# Side-chain substitutions in a nanobody directed at a phage major tail protein

The starting design is a 124-residue nanobody modelled against the major tail protein of an uncultured Caudovirales phage. All structures and binding outcomes here are computational predictions, untested by experiment.

Target sequence: MSVICGAIASNILISCDTPMQGGTRDRAVIFNFDDISSLVFDAVNINTVEDIVLAAGKLAYQIDGKNNSIAPKASMVKVGFNNMFDHSVMMKGFDISPEIKEQLNSMKDGRFVIITENYFKGVAGNASFEIYGLTTGLEMSVLERDPNNADTQGAFDFTFTTINNKEPRLPNSLFITSYAASKAVVDSLL

Starting nanobody: QVQLVESGGGLVQAGGSLRLSCAASRRDPGLSQMAWFRQAPGKEREFVAKILWKKGRPTYGDSVKGRFTISRDNAEYLVYLQMDSLKPEDTAVYYCAAFLVEIEGGRIVQNVYWGQGTQVTVSS

Structure prediction before any mutation:
């Protein structure tokens, strides 16, 4: 039986056994949106992704941060007649080497997907990994550096957002059977 | 459009076996997985089993794990559901589903195509 849009269909409950825990790990995985070769969604719940495969010869890349330097978020936004979602991942603290500048210059016009890892695992790890920009891609919306800013110590700050194409859903969970199996999917992209 | 045709349903006694098959009308490069669902009268459609198209990895619903086996013939675009140790509770219309991941308007979309269903009846 199909679910009617605009309705609640089940309880929203709190588990005493798995209390919420905020925060994300200081590590993310990023890849080019156009490199996606296949996706496997859960057959029942499209909010869960079980596998991602990139095109032959394409890889994802790791972004390391410190002190909460990777800050993902999602917000509902109205686009015409529809409620859609902005996905956003803010990042800071990157060095200023010519190699990093070359990467940032090449990324300013691209579309990306970012996988982050929460400290909160959920049930069996089903809340650990989240995918930002999965179906529409994230674009760099902020890239700035102020050498004299003592708060950032002169590091690069940049933000990826769904600038031109909003997402239809909240960030997907990446999950298959367990935390370990899900981590293996993420690691297979690198 | 992909059209799916199920076959192999029928009447069987409890403890017996049946093999369902599902044929896709055409090859589609966006096919990510195929699945079987079932629906008994007055009940919600229930996930039974799925198989990743490229990798061949199966996944089963809890109520059928250990009794049912899903498999595929990659070259012929066929998927099978071997149902063993059947129980009266397995009586339902079984539907084949194909999950296609496509690009529409610059975004990724999943489209699901359903077969017409095949009746499986397990008598006690």
């Amino acid at each position: 039986m199909s679910v009617i849009c605009g309705a609640i269909a089940s309880n929203i409950l709190i588990s005493c056994d798995t209390p919420m825990q905020g925060g994300t790990r200081d590590r993310a995985v990023i890849f080019n949106f156009d490199d996606i070769s296949s996706l496997v969604f859960d057959a029942v719940n499209i909010n869960t992704v079980e596998d991602i495969v990139l095109a032959a010869g394409k890889l994802a890349y790791q972004i390391d941060g410190k002190n909460n330097s990777i800050a993902p978020k999602a917000s509902m936004v109205k686009v015409g007649f529809n409620n859609m979602f902005d996905h956003s991942v803010m990042m800071k603290g990157f060095d200023i080497s010519p190699e990093i500048k070359e990467q940032l210059n090449s990324m300013k016009d691209g579309r990306f997907v970012i996988i982050t890892e929460n400290y909160f695992k959920g049930v069996a790890g089903n809340a650990s990994f989240e995918i930002y920009g999965l179906t529409t891609g994230l674009e760099m919306s902020v890239l700035e550096r102020d050498p004299n800013n003592a708060d950032t110590q002169g590091a690069f700050d940049f933000t990826f957002t769904t600038i031109n194409n909003k997402e239809p859903r909240l960030p997907n969970s990446l999950f298959i059977t367990s935390y370990a199996a899900s981590k293996a999917v993420v690691d297979s992209l690198l | 459009q992909v059209q799916l045709v199920e076959s192999g349903g029928g009447l069987v006694q409890a403890g017996g076996s049946l093999r369902l098959s599902c044929a896709a009308s055409r090859r589609d490069p966006g096919l990510s997985q195929m699945a079987w669902f079932r629906q008994a009268p007055g009940k919600e459609r229930e996930f039974v089993a799925k198989i990743l198209w490229k990798k061949g990895r199966p996944t089963y619903g809890d109520s059928v794990k250990g009794r049912f086996t899903i498999s595929r013939d990659n070259a012929e675009y066929l998927v099978y559901l071997q149902m063993d140790s059947l129980k009266p509770e397995d009586t339902a219309v079984y539907y084949c589903a194909a999950f296609l991941v496509e690009i529409e308007g610059g975004r990724i979309v999943q489209n699901v195509y359903w077969g017409q269903g095949t009746q499986v009846t397990v008598s006690s």

Residues are numbered sequentially along each chain, without an antibody numbering scheme. The nanobody sits across the target strand running from S37 to F41 and its neighbouring loops. CDR1 hydrogen-bonds to that strand through Q33, while framework residues F37 and F47 cover target A43 and V44. CDR2 forms salt bridges with target E50 and D51, and CDR3 places I108 among target F33, I36, L39 and T135. Each trial introduces a mutation into the parent sequence, the best design up to that point, and is judged against it.

1. K50→F, in CDR2, gives a large predicted loss of affinity. The lysine forms a salt bridge with target E50, whereas the variant cannot be placed reliably on the target. Phenylalanine offers the carboxylate neither charge nor a hydrogen bond, which probably accounts for the loss.

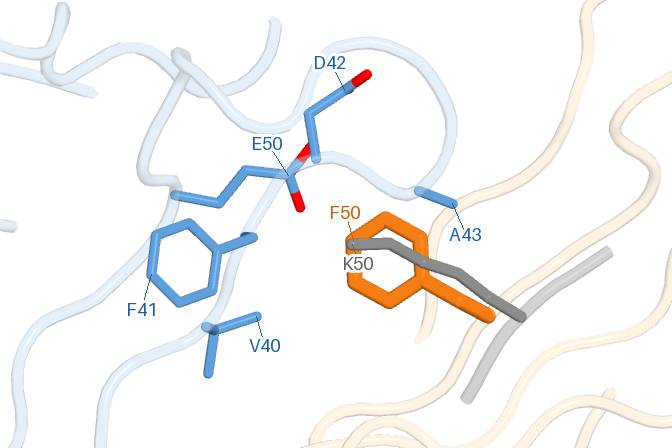
K50→F beside target V40 to A43 and E50, with the old side chain gray, the new one orange and target residues blue. In every panel, a dashed line is a polar contact in that particular model; only those that persist from model to model count as bonds in the text.

2. With R107→Y, in CDR3, predicted affinity is much lower. The arginine lies against target T136 and hydrogen-bonds to the backbone of target K166. No dependable binding mode emerges with tyrosine, whose rigid ring may fit poorly where a flexible chain lay.

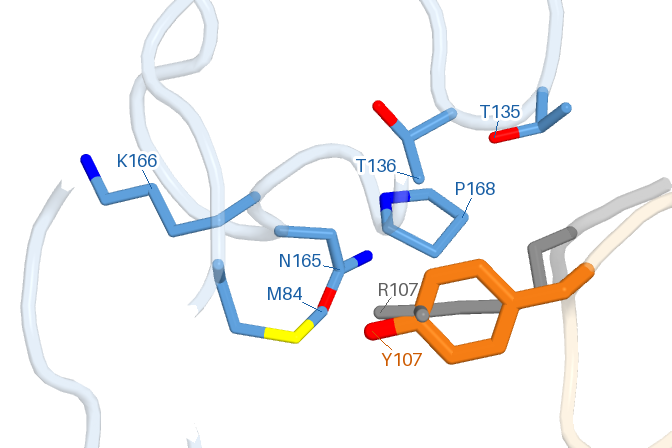
R107→Y near target T135, T136, N165 and K166.

3. R107→S is computed to be unfavorable. Serine only grazes target T135 and T136, and the bond to target K166 disappears. The complex is still recognizable, but so small a side chain seems to leave this surface poorly covered.

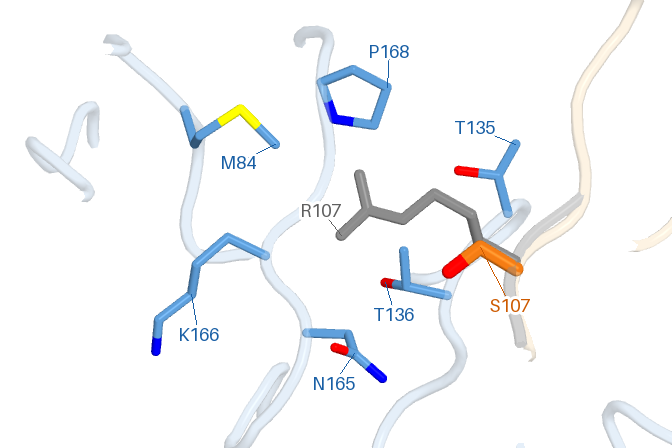
R107→S near target T135, T136, N165 and K166.

4. I108→Y, also in CDR3, is predicted to be deleterious. Tyrosine retains the isoleucine's contacts with target F33, I36, L39 and T135, including the backbone hydrogen bond to T135. Elsewhere, binder K54, K55 and R57 gain contact with target S38, D51 and I176, respectively. However, binder F37 and F47 leave target A43, and binder G106 loses its backbone bond to target R111. The larger ring may therefore be accommodated only by shifting the nanobody.

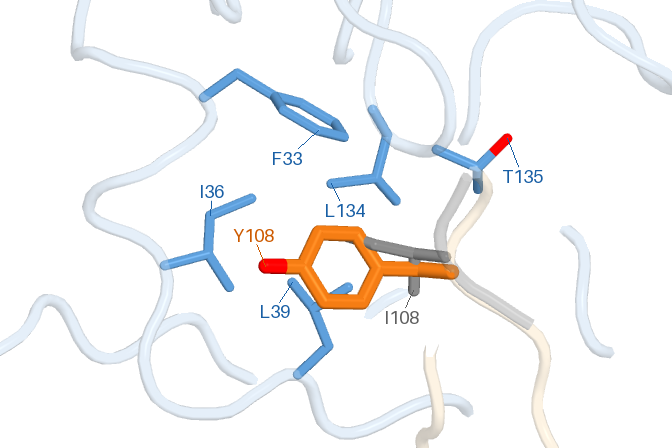
I108→Y among target F33, I36, L39, L134 and T135.

5. The CDR3 mutation Q110→R is predicted to be neutral. Arginine preserves the glutamine's contact with target F41, reaches target I46 and hydrogen-bonds to the backbone of target D42, while binder F37 picks up target M1. These additions bring no clear advantage, and the parent sequence is retained.

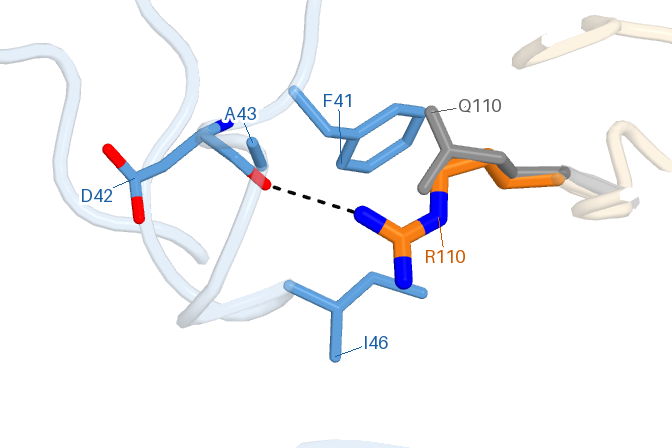
Q110→R beside target F41, D42, A43 and I46.

6. Predicted affinity is far lower for I108→Q. Isoleucine occupies the largely nonpolar patch around target F33, I36 and L39, but the glutamine variant has no well-defined placement. Burying an amide there is likely to be costly, and the milder effect of tyrosine suggests that this site tolerates bulk better than lost hydrophobicity.

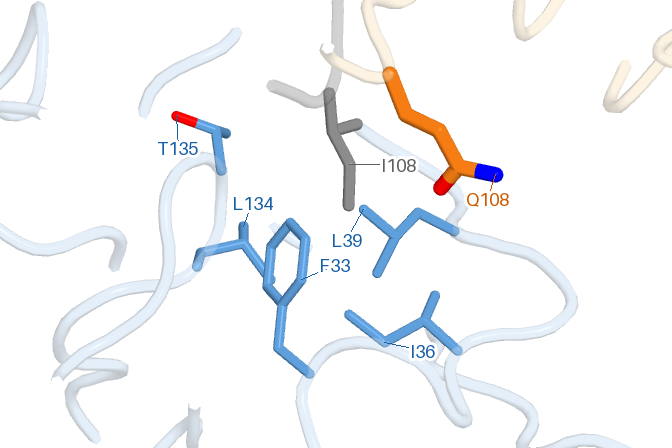
I108→Q, superimposed on the parent pose, with target F33, I36, L39 and T135.

7. L52→K, in CDR2, is computed to be strongly unfavorable. Leucine rests against target V40, and with lysine the position of the nanobody becomes uncertain. Although target E50 and D51 are nearby, their charge apparently cannot compensate for disturbing a hydrophobic contact.

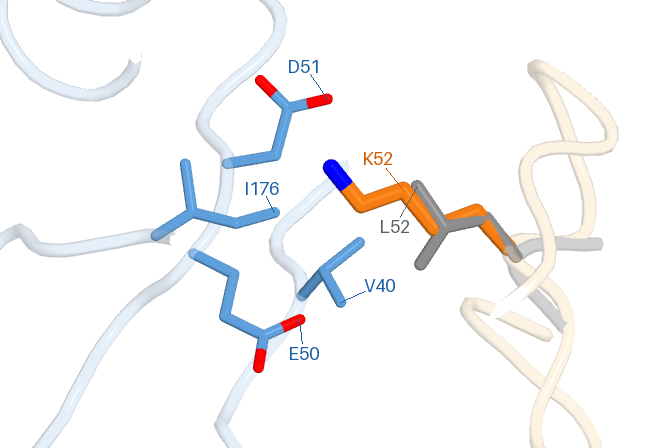
L52→K near target V40, E50, D51 and I176.

8. A large predicted loss follows F99→W in CDR3. The phenylalanine touches target A43, while the tryptophan variant yields no trustworthy complex. Since aromatic character is conserved, the size or shape of the indole is the likely difficulty.

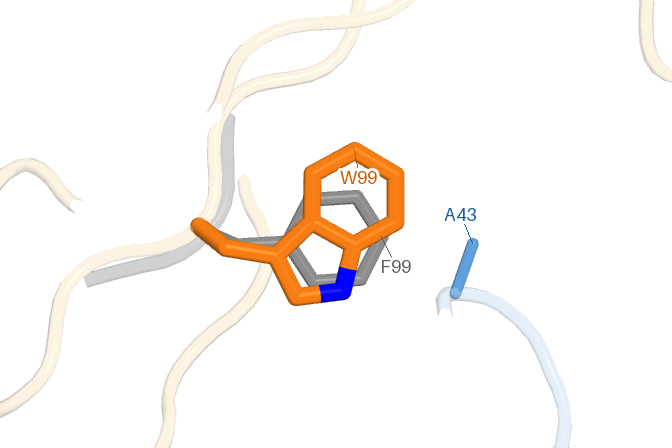
F99→W beside target A43.

9. With L52→F, predicted affinity is higher. The ring keeps the leucine's contact with target V40 and extends to target D51 and V53. Around it, binder S32 and K50 gain hydrogen bonds to the backbone of target L39 and F41, respectively, and binder R57 forms a salt bridge with target D51. A broader nonpolar side chain appears to seat the nanobody better along the strand. This variant becomes the parent sequence.

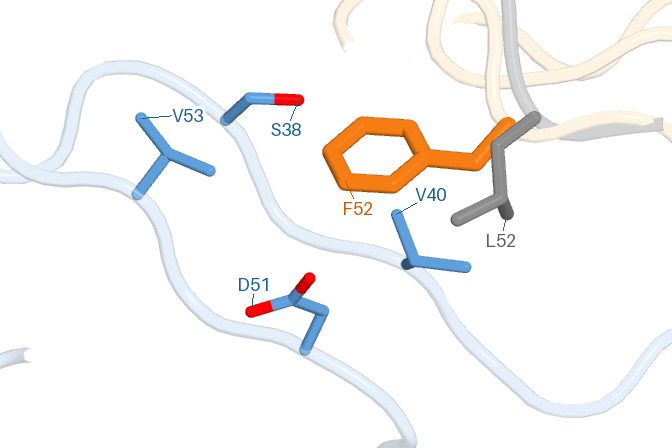
L52→F among target S38, V40, D51 and V53.

10. S32→Y, in CDR1, is predicted to be highly deleterious. In the parent sequence, serine hydrogen-bonds to the backbone of target L39; with tyrosine, no reliable arrangement is found. A residue so close to the strand probably has little room for a ring.

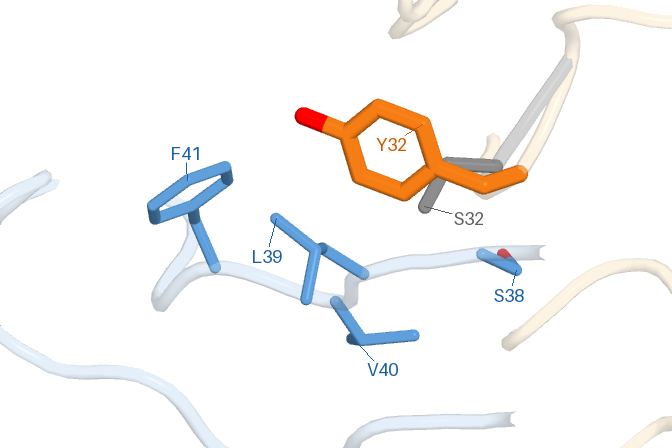
S32→Y, superimposed on the parent pose, with target S38 to F41.

11. F99→D produces a steep predicted loss. The phenylalanine now makes only marginal contact with target A43, yet aspartate leaves the binding mode unresolved. Direct contacts do not explain this. Taken with the tryptophan result, it suggests that F99 may support the nanobody's own binding surface.

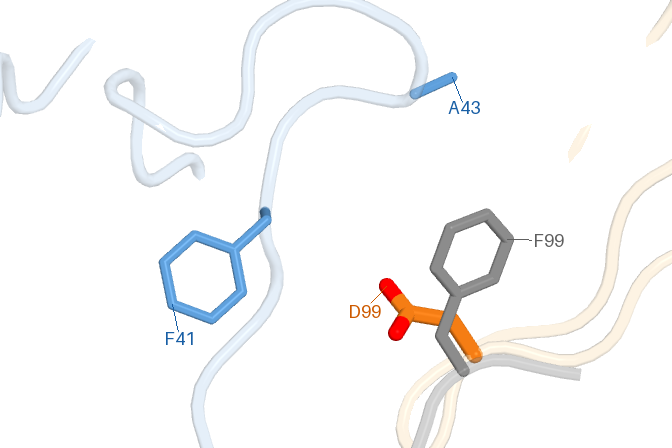
F99→D near target F41 and A43.

12. For K54→F, in CDR2, predicted affinity is much lower. The lysine hydrogen-bonds to target S37 in the parent sequence, whereas the variant has no convincing placement. A phenyl ring cannot supply that bond and may be ill suited to this polar end of the strand.

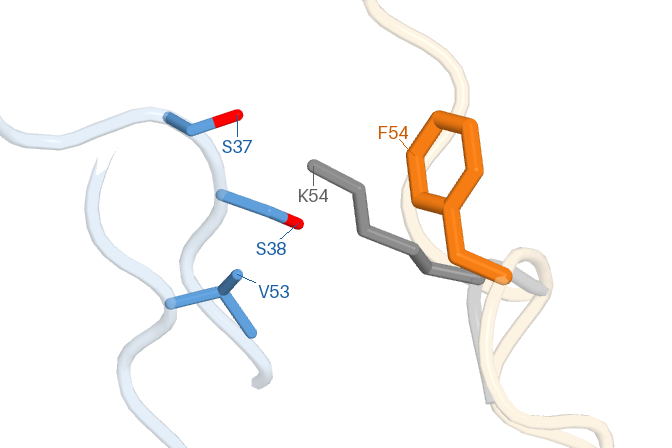
K54→F, superimposed on the parent pose, with target S37, S38 and V53.

13. G30→S, in CDR1, is computed to be favorable. Neither residue touches the target persistently, although binder R107 regains its hydrogen bond to the backbone of target K166. Serine may restrain a loop that glycine leaves flexible, but the local contacts offer no explanation. The mutation is carried forward alongside F52.

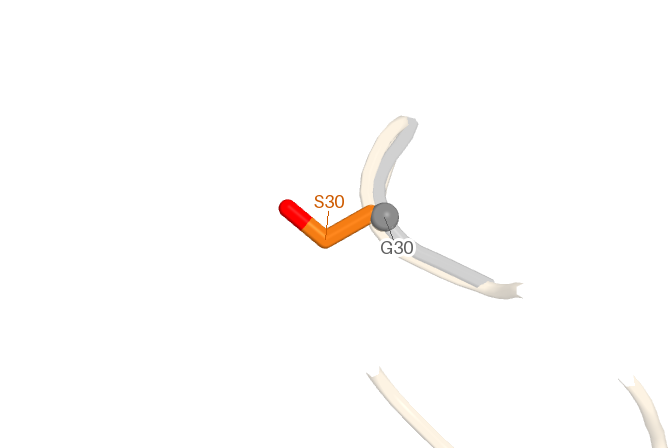
G30→S, with no target residue close enough to be drawn.

14. I103→R, in CDR3, brings a predicted gain. Isoleucine has no stable contact with the target. Arginine lies against target D34, forms a salt bridge with it and hydrogen-bonds to the backbone of target F33 and I36, while binder Q33 gains contact with target V40. Its length and guanidinium group seem well matched to an acidic helical turn with accessible carbonyls. R103 joins the parent sequence.

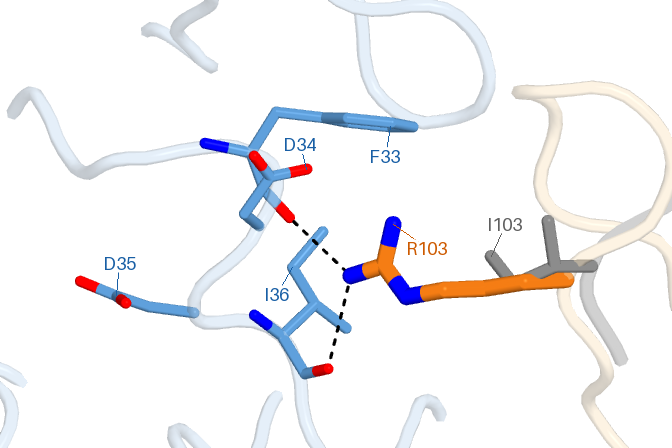
I103→R beside target F33, D34, D35 and I36.

15. Q110→K is computed to be very unfavorable. Lysine keeps the contact with target F41 and adds target I46, as arginine did in an earlier parent sequence, but lacks arginine's bond to the target D42 backbone. Its charge may be left poorly satisfied beside nonpolar residues, although the contacts alone do not account for so large an effect.

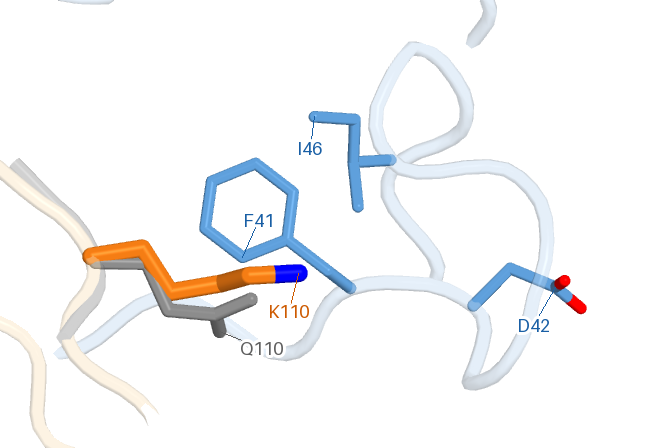
Q110→K beside target F41, D42 and I46.

16. K54→R leaves predicted affinity essentially unchanged. Arginine maintains the hydrogen bond to target S37 but gives up the lysine's contact with target S38. In light of the phenylalanine result, a long, basic hydrogen-bond donor seems to be what suits this position. The parent sequence keeps K54.

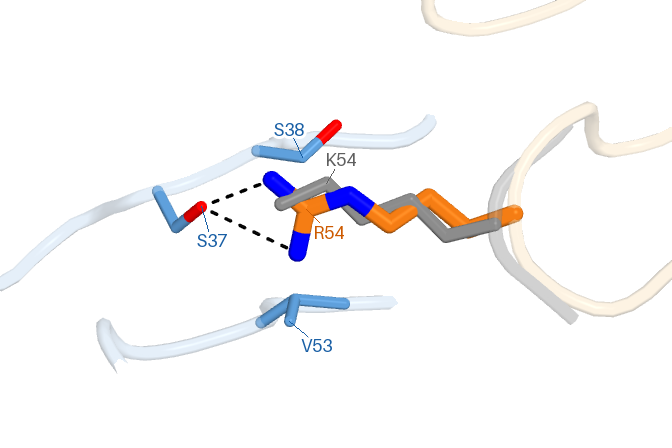
K54→R near target S37, S38 and V53.

17. R107→T is predicted to be neutral. In this parent sequence the arginine rests on target T136 without a steady bond to target K166, and threonine touches both T136 and N165 of the target. Positive charge thus appears dispensable here. Threonine's methyl group may provide coverage that serine lacked, though the two were tested in different backgrounds. R107 is retained.

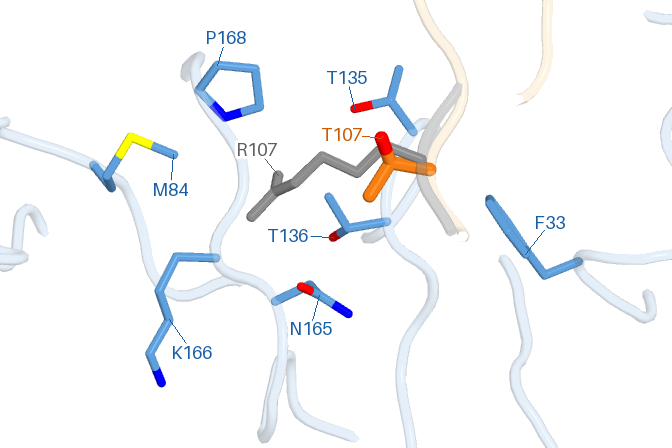
R107→T near target T135, T136, N165 and K166.

18. With R103→S, predicted affinity is lower. Serine makes no lasting target contact, forfeiting the salt bridge to target D34 and the backbone bonds to target F33 and I36. Binder F52 also trades target V53 for I176, and binder K55 gains contact with target D51. The result supports the inference that arginine's own interactions, beyond the mere removal of isoleucine, produced the earlier predicted gain. R103 stays.

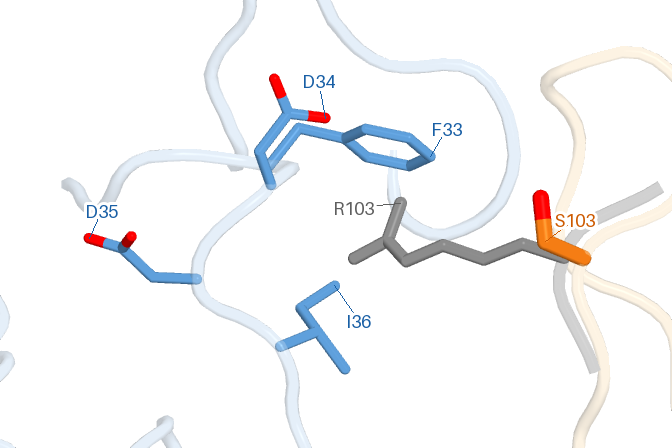
R103→S beside target F33, D34, D35 and I36.

The best design overall combines G30→S, L52→F and I103→R. Its interface is modelled with confidence, and its predicted affinity is much higher than that of the starting nanobody.

Final sequence: QVQLVESGGGLVQAGGSLRLSCAASRRDPSLSQMAWFRQAPGKEREFVAKIFWKKGRPTYGDSVKGRFTISRDNAEYLVYLQMDSLKPEDTAVYYCAAFLVEREGGRIVQNVYWGQGTQVTVSS

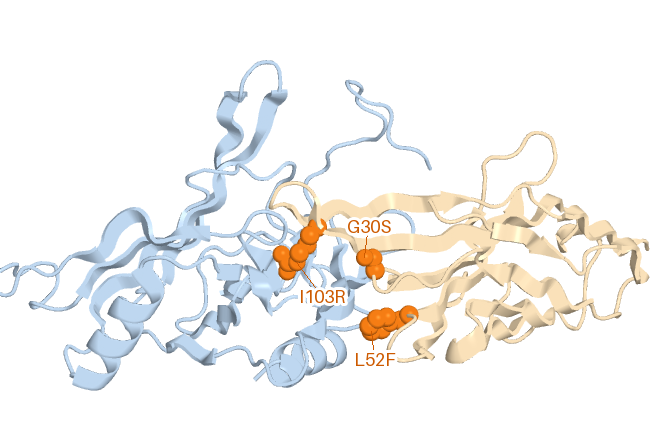
The whole final complex, with the target pale blue, the nanobody pale orange and the side chains that differ from the start as orange spheres.

For this target, the predictions favor a binder that combines hydrophobic anchors with polar contacts along the S37 to F41 strand. Binder position 108 is best served by an aliphatic residue such as isoleucine in the patch around target F33, I36 and L39, and position 52 by phenylalanine over target V40 and V53. Binder S32 and Q33 hydrogen-bond to the strand's backbone, while framework F37 and F47 cover target A43.

Basic side chains are favored where they have a definite partner: binder K50 with target E50, R103 with target D34, and lysine or arginine at position 54 with target S37. Binder K55 and R57 also pair with target D51, though neither was varied. Elsewhere in the binder, the predictions accept arginine or threonine at 107 and glutamine or arginine at 110, and they prefer serine at 30 and phenylalanine at 99 despite little or no target contact.

The predictions argue against the aromatic replacements tried at binder positions 32, 50, 54, 107 and 108, against tryptophan or aspartate at 99, and against lysine at 52 or 110. Glutamine at 108 and serine at 103 or 107 are likewise best avoided. Added contacts alone do not guarantee a predicted gain; the side chain must also suit the surface it meets.